# Side-chain swaps in a minibinder against a Paenibacillus antibiotic biosynthesis monooxygenase

The target is an antibiotic biosynthesis monooxygenase from Paenibacillus, possibly a single domain of it: MPIRDKRDELAEILLEAAALLRDNKDCELYIVNVSDSDPNAVWVTELWSSQDAHAASLEGADTSELLKRGRPLIAGAEPLKLKPLGGKGF

The starting design is an 88-residue minibinder: MNSDGKVLGSMKLRASPNAGSGGSSKSSAAAAAAKAALLLLAAMWLYEERKKNKDKDKEKDEKLERFFEKLAEVMSDEAFESFMRALA

Backbone model:
């Protein structure tokens, strides 16, 4: 499969994750992005009402076995923590 | 108005060439990918808290170690090293 098809598969998987979060009021934004300048990557931007609310979302899942199955899906991860100063939309 | 303790995180994820094992694993792959992304952000936020405020708090140190152990199980060595370098 071409590399763009694998990137698109990861993006579709992450959009399904966003749908699972639809009813979680503490997750205020979950945006999945792609970039022409790095066609192998998918960007996810998340806004949560608090760090504790985000941590609680991890605790409610029977997920250790699922995480082991997910290992081959992600070949790299580069996090960026941002401090929102304000703006439009939140 | 917006100093409510909200946290914003962004993650650049690179797709694995070996993605897409067969069977009904696509829905479980979606759950796993979502959980890995959440775990990465949680580890980043706790690491920054511990770096900033490192006197006492054995429970948070142990939680952070468990997050790192879980991530090392679910990521390639190259991906995990890249993530740890980005934290530093």
């Amino acid at each position: 499969m071409p590399i763009r098809d694998k990137r698109d598969e990861l993006a579709e998987i992450l959009l399904e994750a966003a749908a699972l979060l639809r009813d979680n009021k503490d997750c205020e934004l979950y945006i999945v992005n792609v970039s022409d300048s790095d066609p192998n990557a998918v960007w996810v931007t998340e806004l949560w009402s608090s760090q504790d609310a985000h941590a609680a979302s991890l605790e409610g899942a029977d997920t250790s076995e699922l995480l082991k199955r997910g290992r081959p899906l992600i070949a790299g991860a580069e996090p960026l923590k941002l401090k929102p100063l304000g703006g439009k939309g939140f | 108005m917006n100093s409510d303790g909200k946290v914003l995180g962004s993650m650049k994820l690179r797709a694995s060439p070996n993605a897409g094992s067969g069977g009904s694993s696509k829905s479980s792959a979606a759950a796993a990918a979502a959980k890995a992304a959440l775990l990465l952000l949680a580890a980043m936020w706790l690491y920054e808290e511990r770096k900033k405020n490192k006197d006492k708090d054995k429970e948070k140190d142990e939680k952070l170690e468990r997050f790192f152990e879980k991530l090392a199980e679910v990521m390639s060595d190259e991906a995990f090293e890249s993530f740890m370098r980005a934290l530093a």

The binder's only strand, roughly residues 7 to 15, pairs with two target segments, Val42 to Trp48 and Ala75 to Leu80. Its first helix lies against target residues including Ala17, His54 and Leu58, while its later helices reach Leu67, Arg71 and Pro79. All structures and binding effects described here come from computation, not measurement.

Each variant is compared with the parent sequence, meaning the best design up to that point. Swapped residues always belong to the binder, and the residues they contact belong to the target.

## Leucine 41 to histidine

Leu41, in the first helix, rests against target Glu46. Per the model, histidine here probably leaves affinity about unchanged, and the parent sequence stays. His41 hydrogen-bonds to Glu46 and touches Val44, but the new bond may only repay the cost of taking a polar ring out of water.

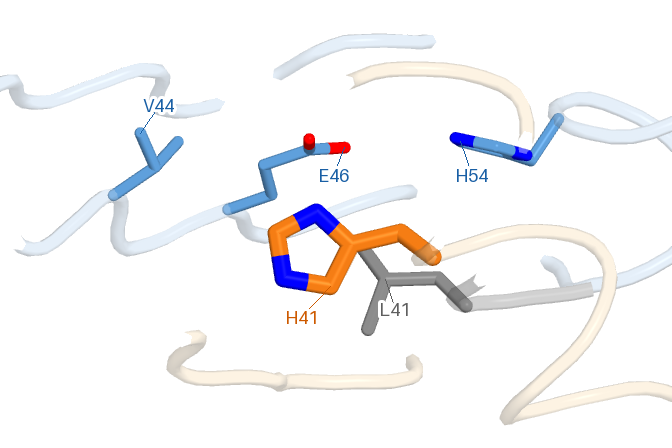
Leucine 41 to histidine beside Val44, Glu46 and His54, with the old side chain gray, the new one orange and target residues blue. Throughout, dashed lines are the polar contacts of just the one model drawn; a bond that most other predictions lack is treated as absent in the text.

## Aspartate 4 to lysine and serine 28 to glutamate

Asp4, in the opening loop, has no steady partner, and Ser28, in the first helix, grazes target Leu66 and Arg69. In this variant, predicted recognition of the target improves, and both swaps are carried forward. Lys4 remains free and Glu28 only brushes Arg69, while binder Phe83 gains a backbone hydrogen bond with Ala77. Charge attraction to Arg69 may help, but neither swap is tested alone.

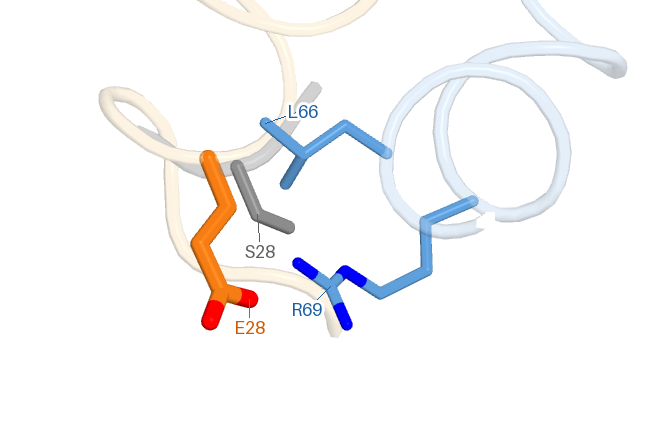
Serine 28 to glutamate, with target Leu66 and Arg69.

## Methionine 75 to tryptophan

Met75, in the loop before the last helix, lies just within reach of target Arg71 and Ala77. With tryptophan, the binder is expected to hold the target less firmly, so methionine stays. Trp75 bonds to Arg71 through its backbone, but binder Ser10 loses its hydrogen bond to Thr45 and the first helix loses some packing. The bulky ring may shift the binder's seating.

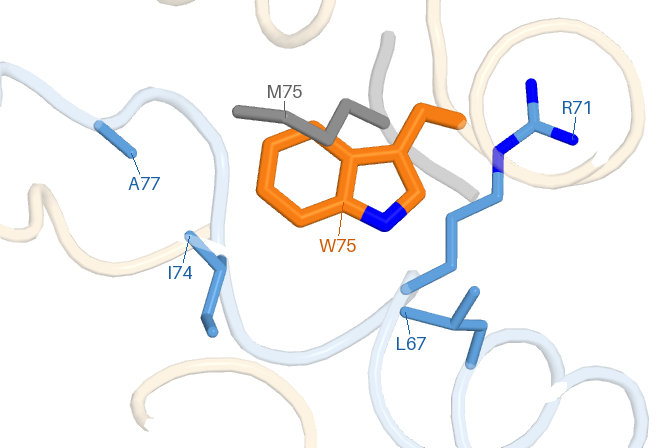
Methionine 75 to tryptophan, with target Leu67, Arg71, Ile74 and Ala77.

## Serine 16 to phenylalanine, serine 24 to glutamate and leucine 41 to asparagine

In the loop after the strand, Ser16 hydrogen-bonds to the backbone of target Pro72 and Leu73, and Ser24 skims Arg69. Leu41 leans on Glu46. The computed annotation for this trio is affinity-reducing, and it is dropped. Glu24 forms a salt bridge with Arg71 and Asn41 bonds to Glu46, while Phe16 touches Ala75 but gives up the Pro72 bond. Losing the serine hydroxyl is one possible cause.

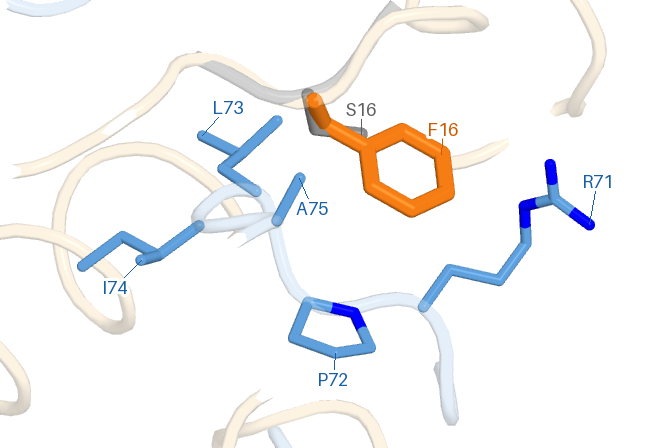
Serine 16 to phenylalanine, with target Pro72, Leu73 and Ala75.

## Lysine 6 to methionine, leucine 8 to phenylalanine and alanine 42 to leucine

Lys6, just before the strand, forms a salt bridge with target Glu28. Leu8 sits on Leu47 and Pro84, and helical Ala42 hardly reaches His54 and Leu58. Per the model, these swaps together probably lower affinity, and none is kept. All three new side chains find additional neighbours, including Leu47 for Met6, Thr45 for Phe8 and Ala55 for Leu42. The extra packing may not offset the lost salt bridge.

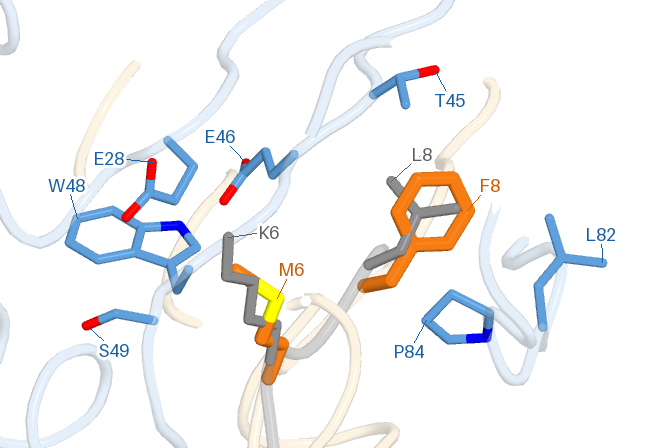
Lysine 6 to methionine and leucine 8 to phenylalanine, with target Glu28, Thr45, Ser49 and Pro84.

## Glutamate 49 to proline

Glu49, in the first helix, hydrogen-bonds to target Gln51. In the proline variant, modelled recognition is poorer than in the parent sequence, which is retained. Pro49 has no lasting contact. Proline also lacks the amide hydrogen that helical bonding needs, so it may distort the helix as well as remove the bond.

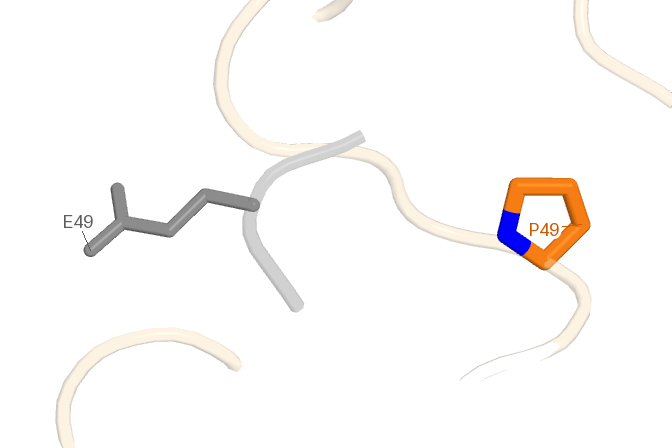
Glutamate 49 to proline, with the old binder laid onto the new pose and no target residue near enough to draw.

## Serine 10 to threonine and alanine 34 to glutamate

Ser10, in the strand, hydrogen-bonds to target Val44, Thr45 and Leu80, and Ala34, in the first helix, touches Ala17. With these swaps, the binder is predicted to hold the target more firmly, and both enter the parent sequence. Thr10 keeps the Thr45 and Leu80 bonds, loses the one to Val44 and packs against Trp43, while Glu34 extends to Leu21. Threonine's preference for strands could contribute, although the credit cannot be divided.

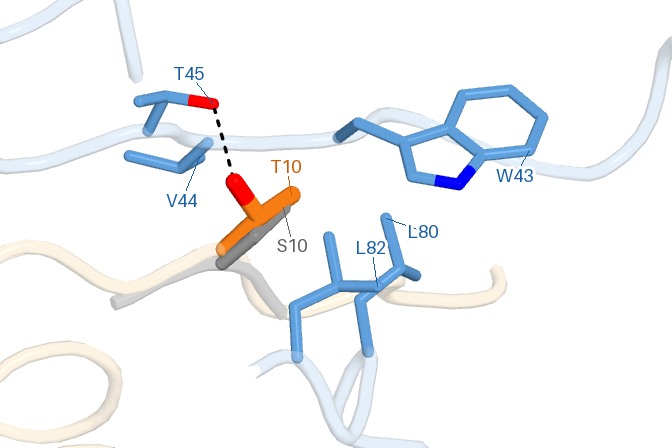
Serine 10 to threonine, with target Trp43, Val44, Thr45 and Leu80.

## Alanine 19 to leucine

Ala19, in the loop after the strand, touches target Leu73 and bonds through its backbone to target Lys6. The predicted annotation for leucine is affinity-enhancing, and the swap is adopted. Leu19 keeps both contacts and adds Glu9 and Leu10. It probably covers nonpolar surface between the target's first helix and Leu73 that a methyl group cannot reach.

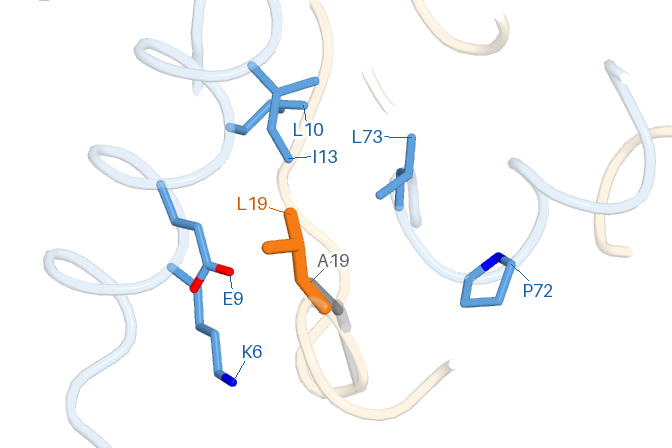
Alanine 19 to leucine, with target Lys6, Glu9, Leu10 and Leu73.

## Arginine 14 to asparagine and leucine 38 to tyrosine

Arg14, in the strand, pairs its backbone with target Ala75 and Gly76 and its charge with Glu78. Leu38, in the first helix, nestles against Trp48, His54, Ser57 and Leu58. Per the model, the pair probably lowers affinity sharply, and it is discarded. No reliable bound structure emerges, so the new contacts are unknown. Either the missing charge or crowding by the rigid tyrosine ring could be responsible.

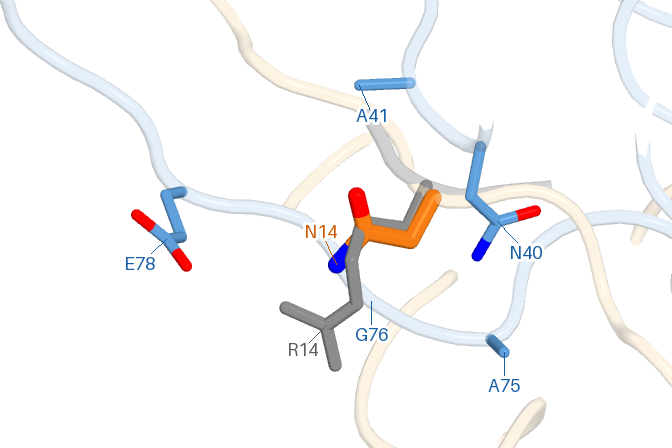
Arginine 14 to asparagine, with target Asn40, Ala75, Gly76 and Glu78.

## Phenylalanine 83 to isoleucine

Phe83, in the last helix, covers target Ala77 and Pro79 and shares a backbone bond with Ala77. In the isoleucine variant, computed recognition is far poorer, so phenylalanine remains. Ile83 still touches Ala77 but loses both the bond and Pro79. A flat aromatic ring probably fits against the proline as a shorter, branched side chain cannot.

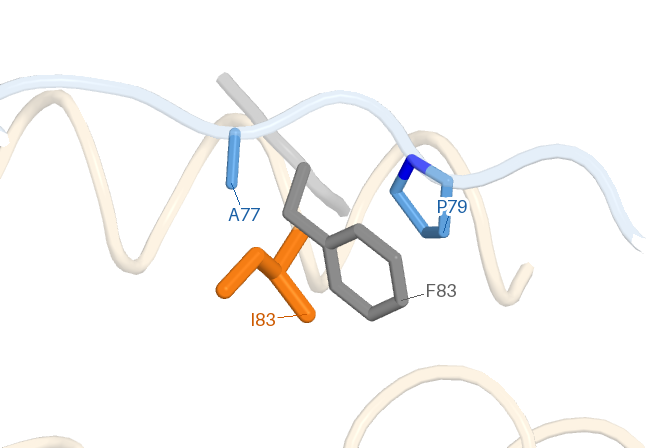
Phenylalanine 83 to isoleucine, with target Ala77 and Pro79.

## Lysine 6 to isoleucine and leucine 13 to isoleucine

Binder Lys6 pairs with target Glu28, and Leu13 points from the strand toward Leu14, Ile74 and Ala77. With two isoleucines, the binder is expected to hold the target much less firmly, and neither is kept. Ile6 loses the salt bridge and makes only faint contacts, while Ile13 trades Leu14 and Ala77 for Leu10. Both variants lacking Lys6 score below their parent sequence, which suggests that its charge matters, though the altered shape at 13 may also hurt.

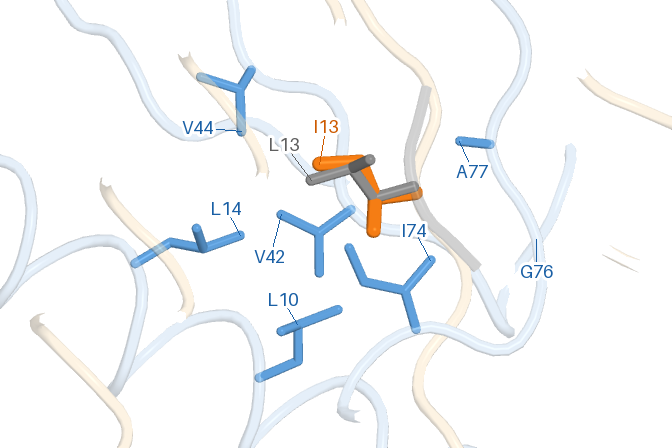
Leucine 13 to isoleucine, with target Leu10, Leu14, Ile74 and Ala77.

## Leucine 38 to arginine

Leu38 lies among target Trp48, His54, Ser57 and Leu58. The modelled annotation for arginine is affinity-enhancing, and this variant becomes the parent sequence. Arg38 still packs against Trp48, His54 and Leu58, and adds a hydrogen bond to the His54 backbone. Its flexible stem apparently stands in for leucine while its tip reaches a carbonyl oxygen.

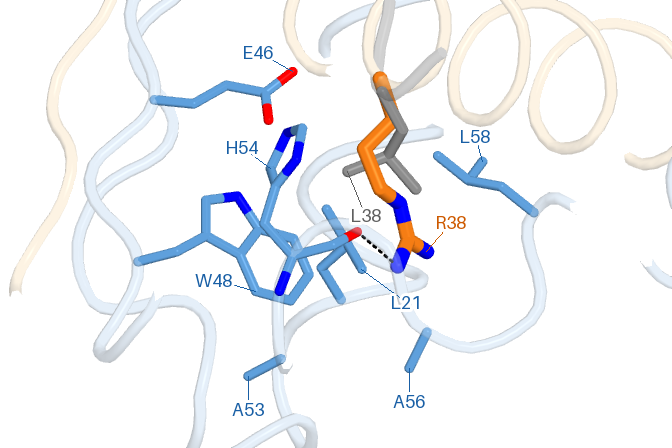
Leucine 38 to arginine, with target Trp48, His54 and Leu58.

## Lysine 12 to arginine, glutamate 34 to glycine and alanine 42 to glycine

Lys12, in the strand, forms a salt bridge with target Asp38 and lies along Ala41, Trp43 and Glu78. Glu34 touches Ala17, Leu21 and Tyr30, while Ala42 scarcely meets His54 and Leu58. Per the model, the three swaps probably boost affinity, and all are carried forward. Arg12 bridges both Asp38 and Glu78, and the glycines make little contact. The second salt bridge is a plausible cause, as is closer seating of the helix. Evidently glutamate is not essential at 34.

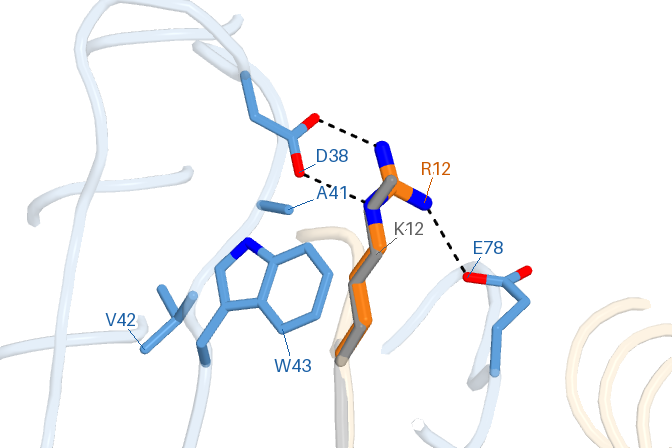
Lysine 12 to arginine, with target Asp38, Ala41, Trp43 and Glu78.

## Leucine 41 to methionine

Leu41 still rests on target Glu46. In the methionine variant, predicted recognition is poorer, and leucine stays. Met41 touches the same residue, so its own contacts do not explain the decline. Elsewhere, binder Leu13 parts from target Leu14, and binder Leu19 loses a backbone bond with Pro72.

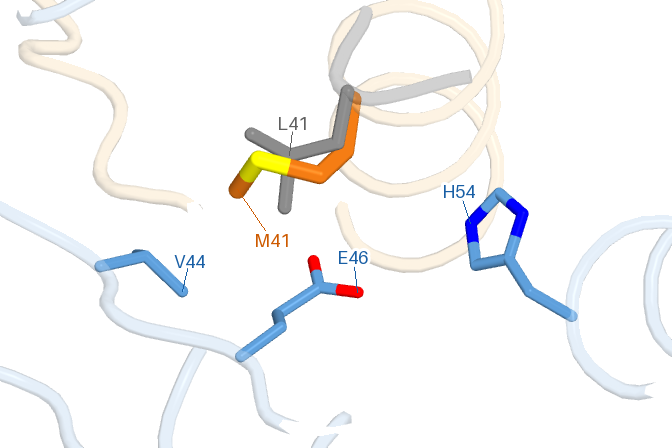
Leucine 41 to methionine, with target Val44, Glu46 and His54.

## Tryptophan 45 to asparagine

Trp45, in the first helix, packs against target His54. With asparagine, the modelled binder holds the target less firmly, and the swap is set aside. Asn45 finds no steady partner, probably because the small amide cannot span the gap that the indole ring fills.

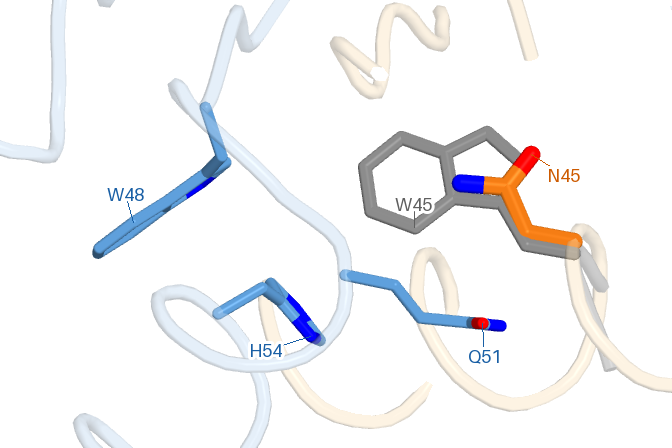
Tryptophan 45 to asparagine, with target Trp48, Gln51 and His54.

## Leucine 8 to glutamine, arginine 12 to tyrosine and leucine 41 to glutamine

Leu8 contacts target Leu47, Pro84 and Phe90, Arg12 bridges Asp38 and Glu78, and Leu41 touches Glu46. The computed annotation for this set is strongly affinity-reducing, and the parent sequence stands. Both glutamines keep the old neighbours, while Tyr12 replaces the salt bridges with a hydrogen bond to Asp38. The lost charge and a polar amide in the hydrophobic patch at 8 are both plausible costs.

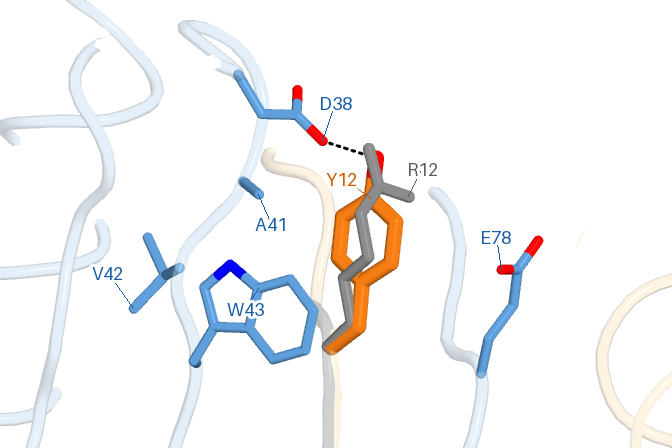
Arginine 12 to tyrosine, with target Asp38, Trp43 and Glu78.

## Leucine 8 to alanine and lysine 35 to isoleucine

Leu8 occupies the patch formed by target Leu47, Pro84 and Phe90. Lys35, in the first helix, touches Leu58 and forms a salt bridge with Asp62. Per the model, these swaps probably lower affinity greatly, and both are dropped. Ala8 gains Leu82 but loses Phe90, and Ile35 touches only Leu67. An underfilled patch, the broken salt bridge or both may account for this.

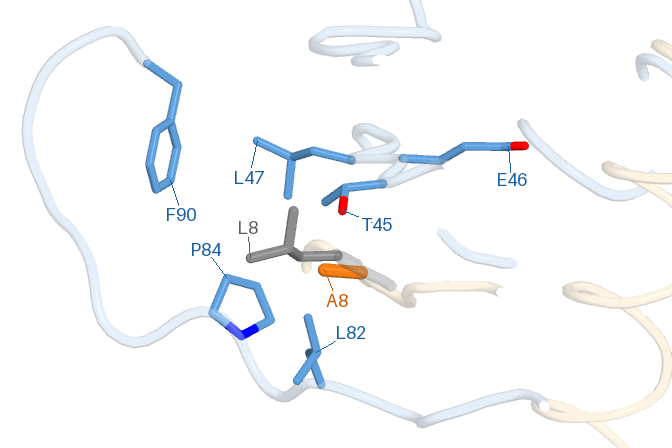
Leucine 8 to alanine, with target Leu47, Leu82, Pro84 and Phe90.

## Asparagine 2 to glycine and leucine 39 to isoleucine

Asn2, near the binder's amino terminus, touches target Phe90, and helical Leu39 touches Leu58. In this variant, recognition is predicted to be poorer than in the parent sequence, so neither swap is kept. Ile39 preserves its contact, but Gly2 has none, and binder Leu8 also leaves Phe90. A looser terminus may be the cause, though isoleucine also suits helices less well than leucine.

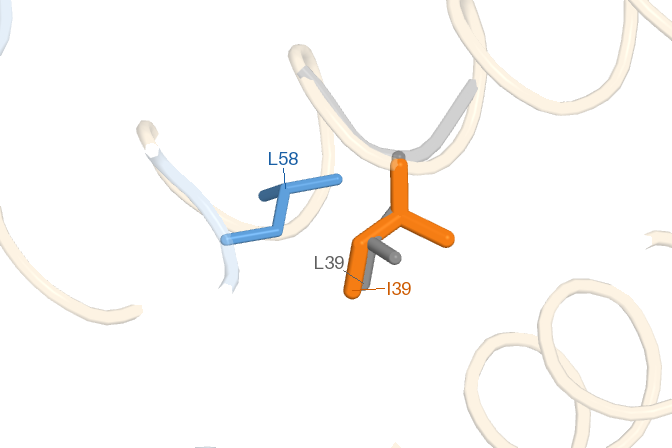
Leucine 39 to isoleucine, with target Leu58.

## Leucine 8 to phenylalanine and glycine 34 to histidine

Leu8 sits against target Leu47, Pro84 and Phe90, while Gly34 only grazes Ala17 and Tyr30. With these swaps, the binder is expected to hold the target far less firmly, and they are not adopted. Phe8 adds Thr45, and His34 presses on Ile13, Glu16 and Ala17, bonding to the Ile13 backbone. Binder Ala29 and Ala30 lose their contacts with Ile13 and Glu16, so the histidine ring may displace the helix, although Phe8 could share the blame.

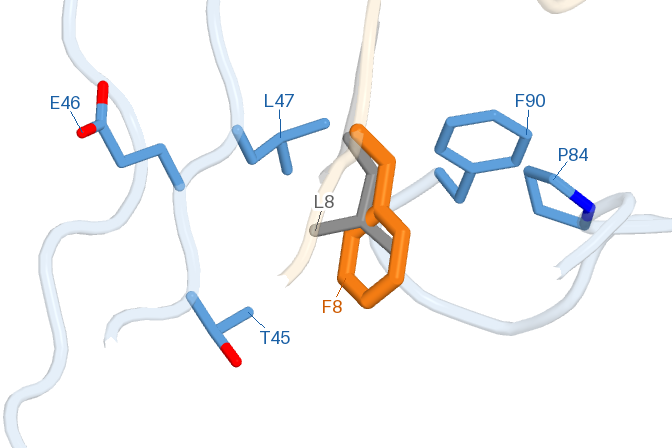
Leucine 8 to phenylalanine, with target Thr45, Leu47, Pro84 and Phe90.

## The final design and what the target favors

The best design is the variant that introduces Arg12, Gly34 and Gly42, and it also carries Lys4, Thr10, Leu19, Glu28 and Arg38. It is predicted to bind far better than the starting design, with a confidently modelled interface.

Its sequence is: MNSKGKVLGTMRLRASPNLGSGGSSKSEAAAAAGKAARLLLGAMWLYEERKKNKDKDKEKDEKLERFFEKLAEVMSDEAFESFMRALA

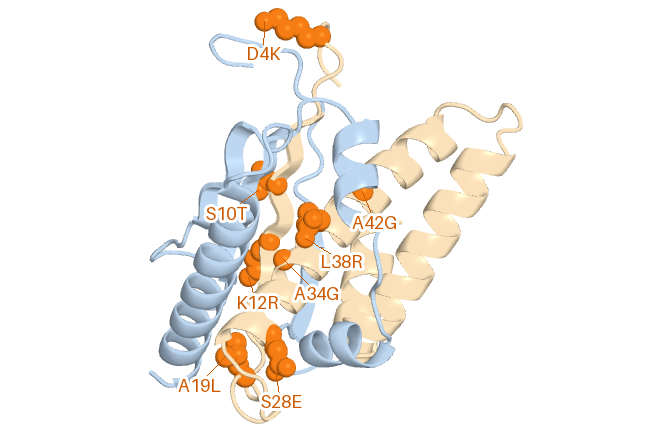
The final complex, with the target pale blue, the binder pale orange and side chains that differ from the start shown as orange spheres.

The predictions favor a binder strand paired with the target on both edges, with positive side chains facing the target's acids. These are Lys6 at Glu28, Arg12 between Asp38 and Glu78, Arg14 at Glu78 and, in the helix, Lys35 at Asp62. They also favor leucine at binder positions 8 and 13 against hydrophobic patches, and small hydroxyl side chains at 10 and 16. All these preferences rest on combined swaps, so their individual weight is uncertain.

Single swaps give firmer support to Leu19 against target Leu10 and Leu73, to Arg38 for packing and hydrogen bonding around His54, and to the aromatic rings of Trp45 on His54 and Phe83 on Pro79. At binder position 41, no replacement improves on leucine, although histidine matches it.

The predictions argue against proline at binder position 49, tryptophan at 75, methionine at 41 and loss of either aromatic ring. More tentatively, they disfavor removing salt bridges or placing a ring at 8, 34 or 38. Added contacts often accompany weaker predicted binding here, so a new side chain should fit its site while preserving the interactions around it.